The target is a DUF424 family protein from the Desulfurococcaceae. Its binding site is built mainly from β-strands, together with neighbouring loops, short helical segments and the end of the chain.

The target sequence is: MEENGGRKTPAGLEYVSIRFSNDEVVVSVCDEEVLGRVLVDPEKGIRYVVDPLFYKGELKSVEEALEILSTATTGNLVGDRIVKAAVEKGIIHPDAVLVVENVPIAFFAII

The starting design, a minibinder of 94 residues, is: GKTERVRIEKPGGLVYDLIFYFEDTPRGRELVEEIVEAVRKEGKSAEDAMEAIKKVAKKFGAKLKVNLKQDKDPKNPEEILFFFIPPLSEPPNN

A model of the two together, with the target as the first chain:
């Protein structure tokens, strides 16, 4: 349930991790429910771990996560909620979304 | 705008698939050509390729958004890069 009332955004929350290295701002975001999952596509040889070391940060709304992503020089996104929102916001082009076990994954860099 | 796709196959089986979304102007075409050439010369790894592309972008005074989609098939590894090139200003002292 949304604490700020009245909003039509999804109730789900996003883990948001921020790392600073030199002049880089690396933001990693995943839907709460996908943290710790291991996503596998045997046909493509893909094994992707939604590793808590990289993804488990503060829980934030999708809207807050998008604001933080807008400051990033590198973004890692996992989950239907955050990836859909990022596509709608123009952060991620839909053709660049990788889907594994029906979980969308996306990556961007500003260079 | 214009969409261009360039496939670069490296020795050892690594493939770069570069997709560009840009305005079809002489300067936009020049930037795309220089990015492609940089990947052909220096794209031995994703890190090397990104560093080479960054140098080209700096030369053009451009800030590029790149979405990366990796195909991790160990038999046919592929790096897919989507470039979203903003409209470019004229070069200084042109």

All structures and binding effects described here are computed, and none was measured experimentally.

In the starting design, the binder's third strand and the loop before it run along the target's C-terminal strand. Binder L64, V66 and L68 form backbone hydrogen bonds with target I111, A109 and F107, respectively, while M50, I53 and K54 of the binder's second helix gather around target I111. Each step modifies the best design so far and is compared with it.

When L68V/K69I/D71A is put into the binder, predicted affinity for the target falls sharply. All three positions lie in the third strand, where L68 rests on target F107, K69 lies against target A96, V97 and L98 and hydrogen-bonds to the V97 backbone, and D71 grazes target K44. The variant cannot be placed reliably on the target. Isoleucine lacks lysine's side-chain donor and valine has less reach than leucine, so either could contribute, but their effects are not separated.

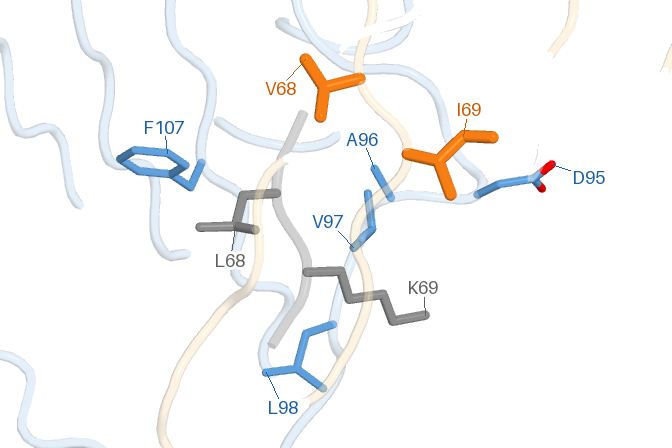
Binder K69I and L68V are laid onto the earlier design's pose near target D95, A96, V97, L98 and F107, with old side chains gray, new ones orange and target residues blue. Throughout, dashed lines are the polar contacts of just the one model drawn; the discussion ignores those that don't recur across predictions.

After N67I, the computed affinity is much lower. Binder N67, in the middle of the third strand, touches target I92 and A96 and hydrogen-bonds to the backbone of H93. With isoleucine, no dependable arrangement of the complex emerges. A plausible reading is that this β-branched side chain gives up the polar contact without fitting the surrounding surface well enough to compensate.

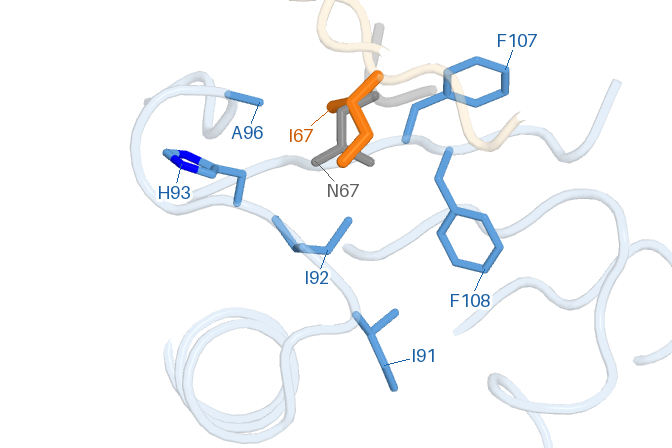
Binder N67I is shown with target I91, I92, H93, A96, F107 and F108.

Per the model, V66A probably impairs recognition of the target. Binder V66 pairs its backbone with target A109 and sets its side chain against I111, whereas the alanine variant has no well-defined binding mode. Alanine can make the same backbone bonds, so the likelier costs are its smaller nonpolar surface and its weaker preference for a strand.

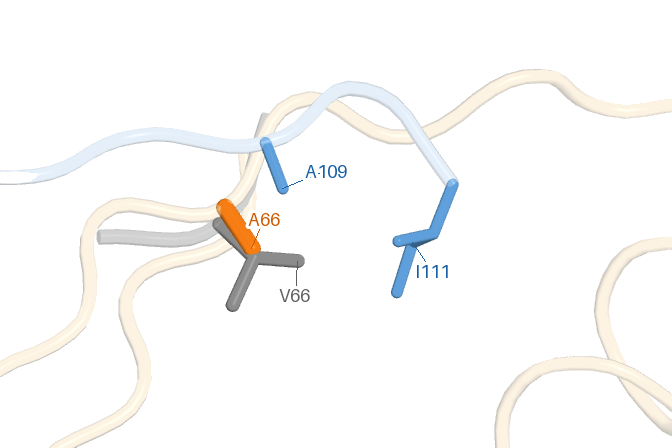
Binder V66A appears beside target A109 and I111.

There is reason to expect that D71W makes binding neither appreciably stronger nor weaker. Where the third-strand aspartate only brushes target K44, tryptophan lies against K44, I46 and L98, and binder L68 gains contact with target F108. The added packing brings no clear benefit, which shows that a larger contact area need not improve a design. The substitution is not kept.

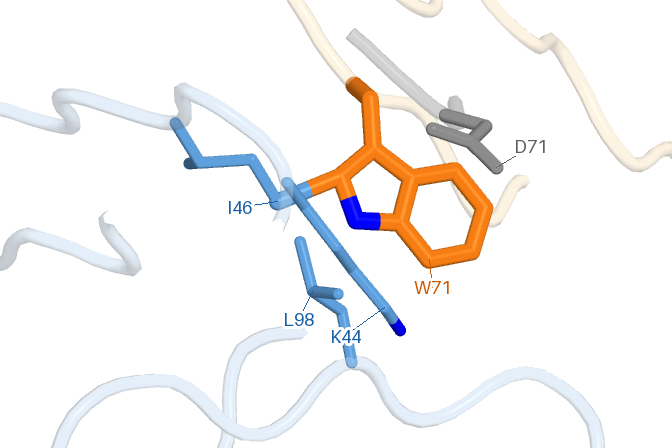
Binder D71W is shown with target K44, I46 and L98.

If K54Y is made, the binder is predicted to bind the target worse. Binder K54, on the second helix, leans on target I111, and the tyrosine variant yields no trustworthy complex. Lysine offers a flexible hydrocarbon stem and a positive tip, which may suit the target's chain end and nearby E24 better than a rigid, neutral ring does.

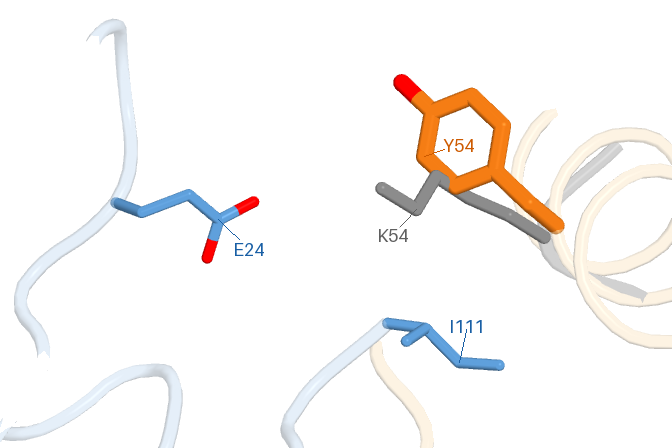
Binder K54Y is drawn with target E24 and I111.

Once K54W/D73E/F82N/F84K is made, the modelled interaction is severely undermined. Beforehand, binder K54 meets target I111, the loop residue D73 skims target K44, and the third helix places F82 on target D95 and A96 and F84 on H93. The new contacts cannot be assigned with confidence. Removing two aromatic contacts while adding bulk near I111 offers several possible causes, and the starting design remains the best design so far.

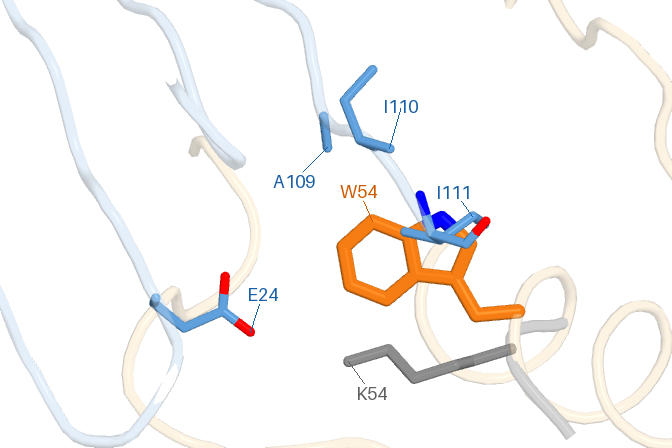
Binder K54W is laid onto the earlier design's pose beside target E24, A109, I110 and I111.

When G28I/A57S is put into the binder, predicted affinity rises. Position 28, in the first helix, has no lasting contact with the target as either residue. In the second helix, A57 also has none, but S57 forms a hydrogen bond to the backbone of target I111. The small hydroxyl is the more direct explanation, although I28 could help by stabilising its helix. Both substitutions are carried forward.

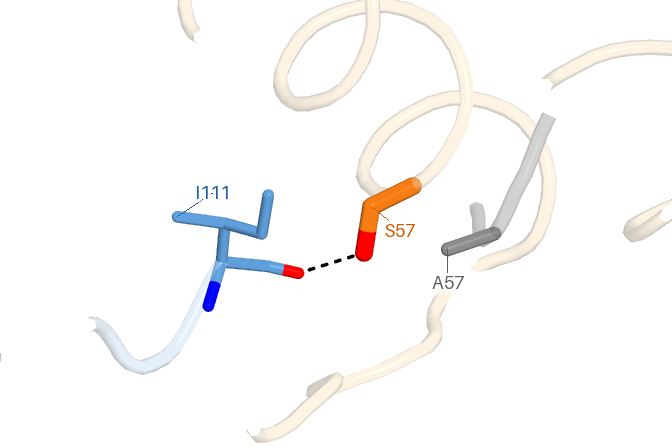
Binder A57S is shown next to target I111.

After S57E, the computed affinity is far lower. The substitution removes the hydroxyl that bonds to target I111, and the binder no longer settles into a credible position. Because I111 ends the target chain, glutamate may bring a negative charge close to the terminal carboxylate, and it may also be too long for the space.

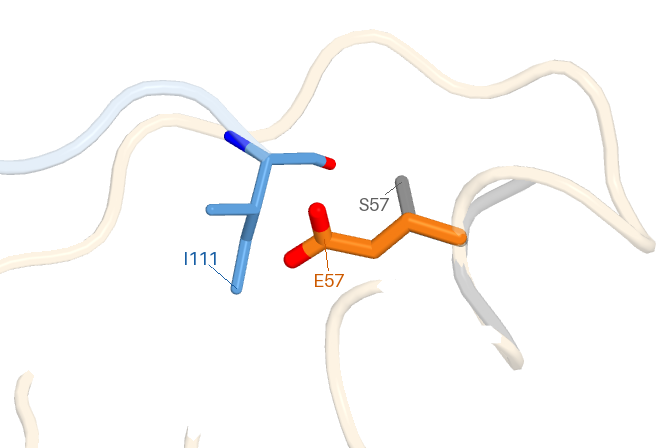
Binder S57E is laid onto the earlier design's pose at target I111.

Per the model, Y16I/E42D/S57A/K72Y probably impairs recognition. Binder positions 16, in the second strand, and 42, in a loop, make no persistent target contact before or after. In the third strand, K72 grazes target K44 and G45, while Y72 grazes only K44. The clearest change is at position 57, where alanine trades the hydrogen bond for a faint touch on target I111. This supports a role for the serine without isolating it.

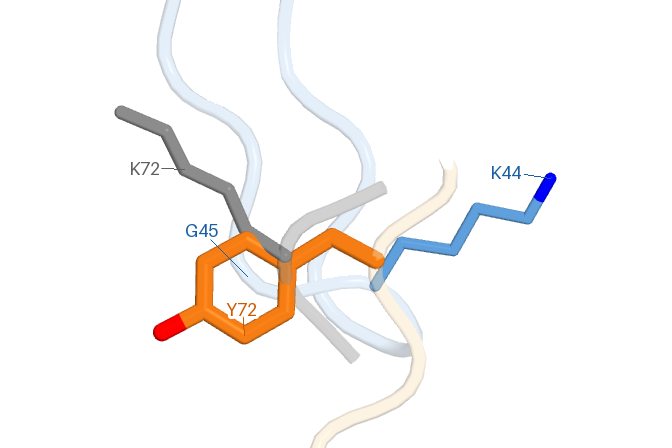
Binder K72Y appears with target K44 and G45.

There is reason to expect that K63H makes binding weaker. This binder residue lies in the loop leading into the third strand, and both lysine and histidine make only marginal contact with target I110 and I111. The contacts therefore do not explain the result, though a loss of positive charge near the target's C-terminus is one possibility.

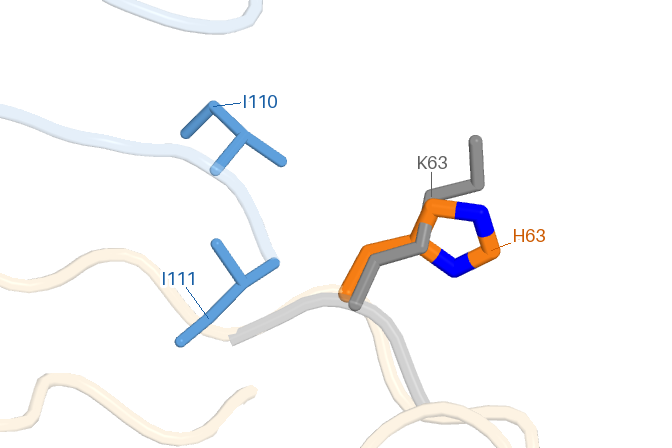
Binder K63H is drawn beside target I110 and I111.

If S57K/V66I is made, the binder is expected to bind much worse. Binder S57 and V66 approach target I111 from the helix and the strand, one hydrogen-bonding to it and the other packing against it. With both enlarged, the complex has no reliable geometry. Lysine, like glutamate earlier, appears in a poor variant, which hints that size matters at position 57 whatever the charge, but I66 may share the responsibility.

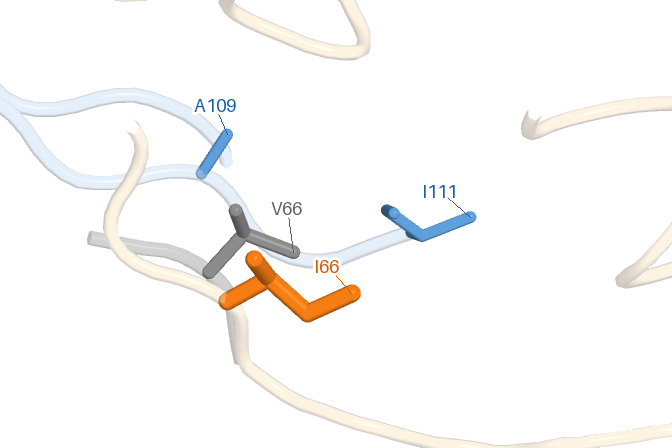
Binder V66I is shown with target A109 and I111.

Once K54W/V66F is made, the predicted interaction is greatly weakened. In the best design so far, binder K54 forms a salt bridge with target E24 and joins V66 against I111. Tryptophan cannot supply that charge pair, and two large rings may crowd the target's chain end. No convincing placement of the variant is available to check either idea.

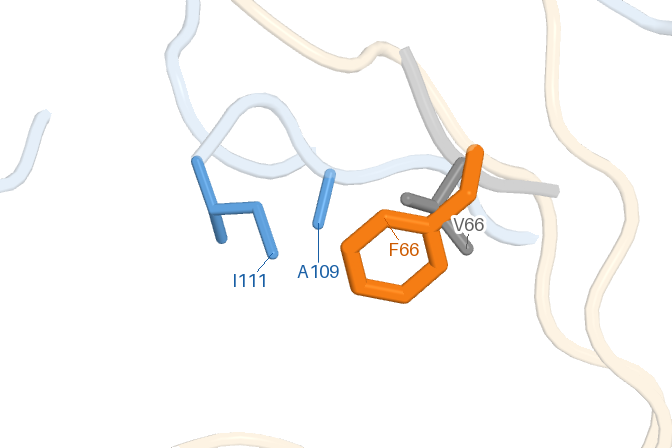
Binder V66F is drawn near target A109 and I111.

When N67F/D71I/I80S/P91K is put into the binder, modelled affinity rises. Binder F67 gives up the hydrogen bond to target H93 but spreads across I91, I92, H93, A96 and F108, suggesting that a broad ring fills this patch in a way isoleucine cannot. Binder I71 loses the aspartate's salt bridge with target K44. In the binder's loops, S80 makes no sustained contact and K91 reaches target L53.

The binder also shifts, bringing its T3 to target H93 and its I19 to target D95. Its M50 and L64 stop packing against target I111, and its K65 loses a hydrogen bond to target G90. No single substitution can be credited amid this rearrangement, and all four are carried forward.

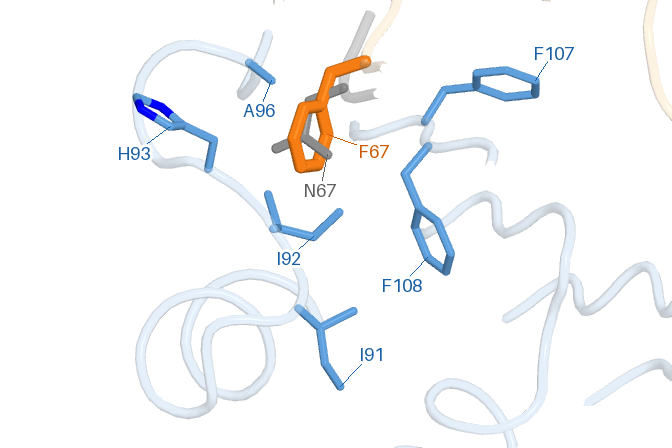
Binder N67F is shown among target I91, I92, H93, A96, F107 and F108.

After I53F, the predicted affinity is higher. Both side chains contact target I111 from the second helix, but the ring may enclose it more fully. Elsewhere, binder K63 gains packing against I111 as S57 loses it, binder L88 moves from target F54 to V26, and binder P92 meets F54. The benefit belongs to this one substitution, though it may arise partly through these adjustments, and F53 is retained.

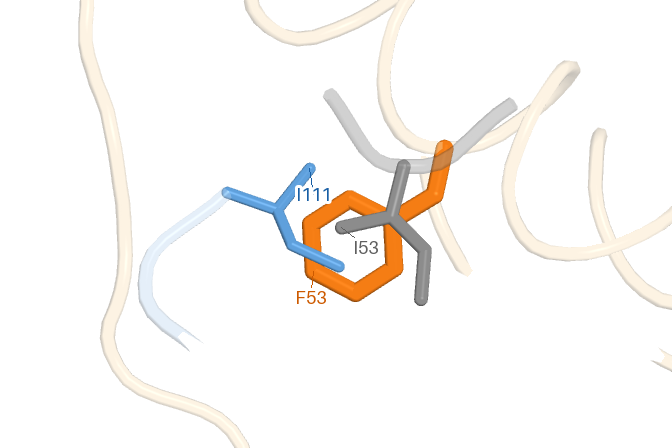
Binder I53F appears beside target I111.

Per the model, I19F/Y21N/V66F/P92I probably impairs recognition severely. In the second strand, F19 keeps the contacts with target D95 and A96, while N21 loses a slight touch on H93. The loop substitution P92I gives up target F54. Binder F66 keeps its backbone bond to target A109 and adds contact with F107 and I111.

The binder shifts as well, gaining among other contacts a salt bridge from its E78 to target R47, but losing the T3 hydrogen bond to target H93 and the packing of D73 against target G45 and I46. Bulk at position 66 may force a less favorable alignment, although the other substitutions cannot be excluded.

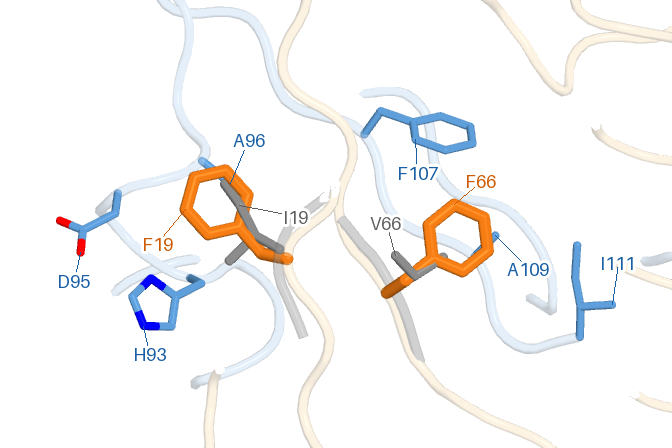
Binder V66F and I19F are drawn with target H93, D95, A96, F107, A109 and I111.

There is reason to expect that E4K/E47K/E78H makes binding stronger. These binder positions, in the first strand, the second helix and a loop, have no stable target contact before or after. Binder L88 and P92 even lose their contacts with target V26 and F54, so the interface does not account for the gain. Removing three negative charges might improve long-range electrostatics or the binder's own fold. The set is carried forward.

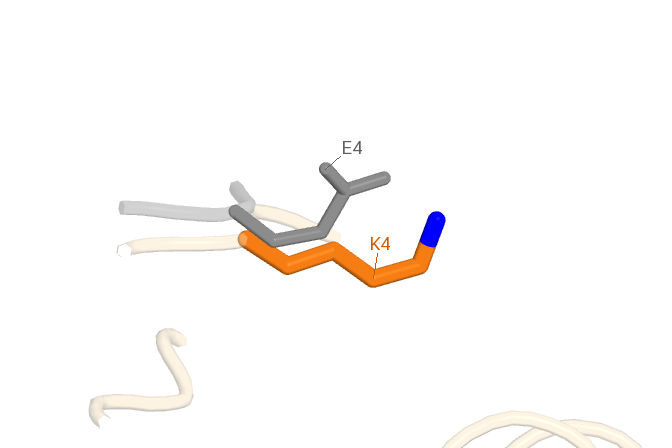
Binder E4K is shown with no target residue close enough to be drawn.

If F53I/K72P/E79A is made, the binder is predicted to bind about equally well. Binder I53 still meets target I111, P72 sits more closely on target G45 and I46 than lysine does, and loop position 79 remains unengaged. A shift in the binder adds contacts, including the salt bridge from its K54 to target E24, while separating its T3 from target H93. Such exchanges may offset the removal of F53, and the variant is not adopted.

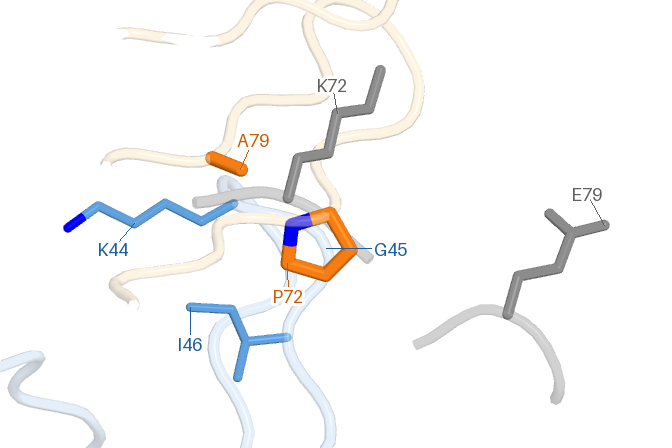
Binder K72P and E79A are shown with target K44, G45 and I46.

The best design overall carries E4K/G28I/E47K/I53F/A57S/N67F/D71I/E78H/I80S/P91K. It is predicted to bind far better than the starting design, and its interface is modelled with confidence.

Its sequence is: GKTKRVRIEKPGGLVYDLIFYFEDTPRIRELVEEIVEAVRKEGKSAKDAMEAFKKVSKKFGAKLKVFLKQIKDPKNPHESLFFFIPPLSEKPNN

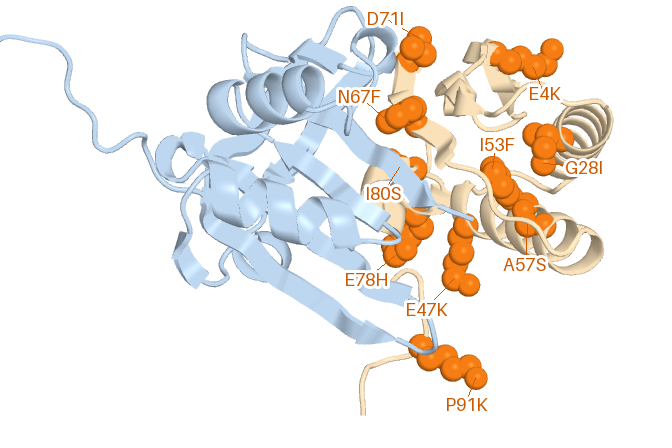
The whole final complex is shown with the target pale blue, the binder pale orange and the side chains that differ from the start as orange spheres.

Against this target, the predictions favor a binder that pairs its backbone with target I111, A109 and F107 through positions 64, 66 and 68. Valine is preferred at binder position 66, and an aromatic ring at 67, though introduced only alongside other substitutions, appears to suit target I92, H93, A96 and F108. Binder K69 combines packing on target A96 and L98 with hydrogen bonds to the D95 and V97 backbone. Around target I111, the favored binder residues are a large hydrophobic side chain at 53, lysines at 54 and 63, and a small hydrogen-bond donor at 57. On the flanks of the final model, binder T3, R5 and I19 engage target H93, D95 and A96, while binder D73 and F82 engage the target strand from G45 to Y48.

The predictions disfavor alanine at binder position 66, isoleucine at 67, tyrosine at 54, histidine at 63 and glutamate at 57. With less certainty, since the evidence comes from combined substitutions, they also argue against enlarging V66, placing lysine at 57 or tryptophan at 54, and replacing L68 and K69 with β-branched residues. Overall, they favor side chains sized to the space beside the paired strands over added bulk for its own sake.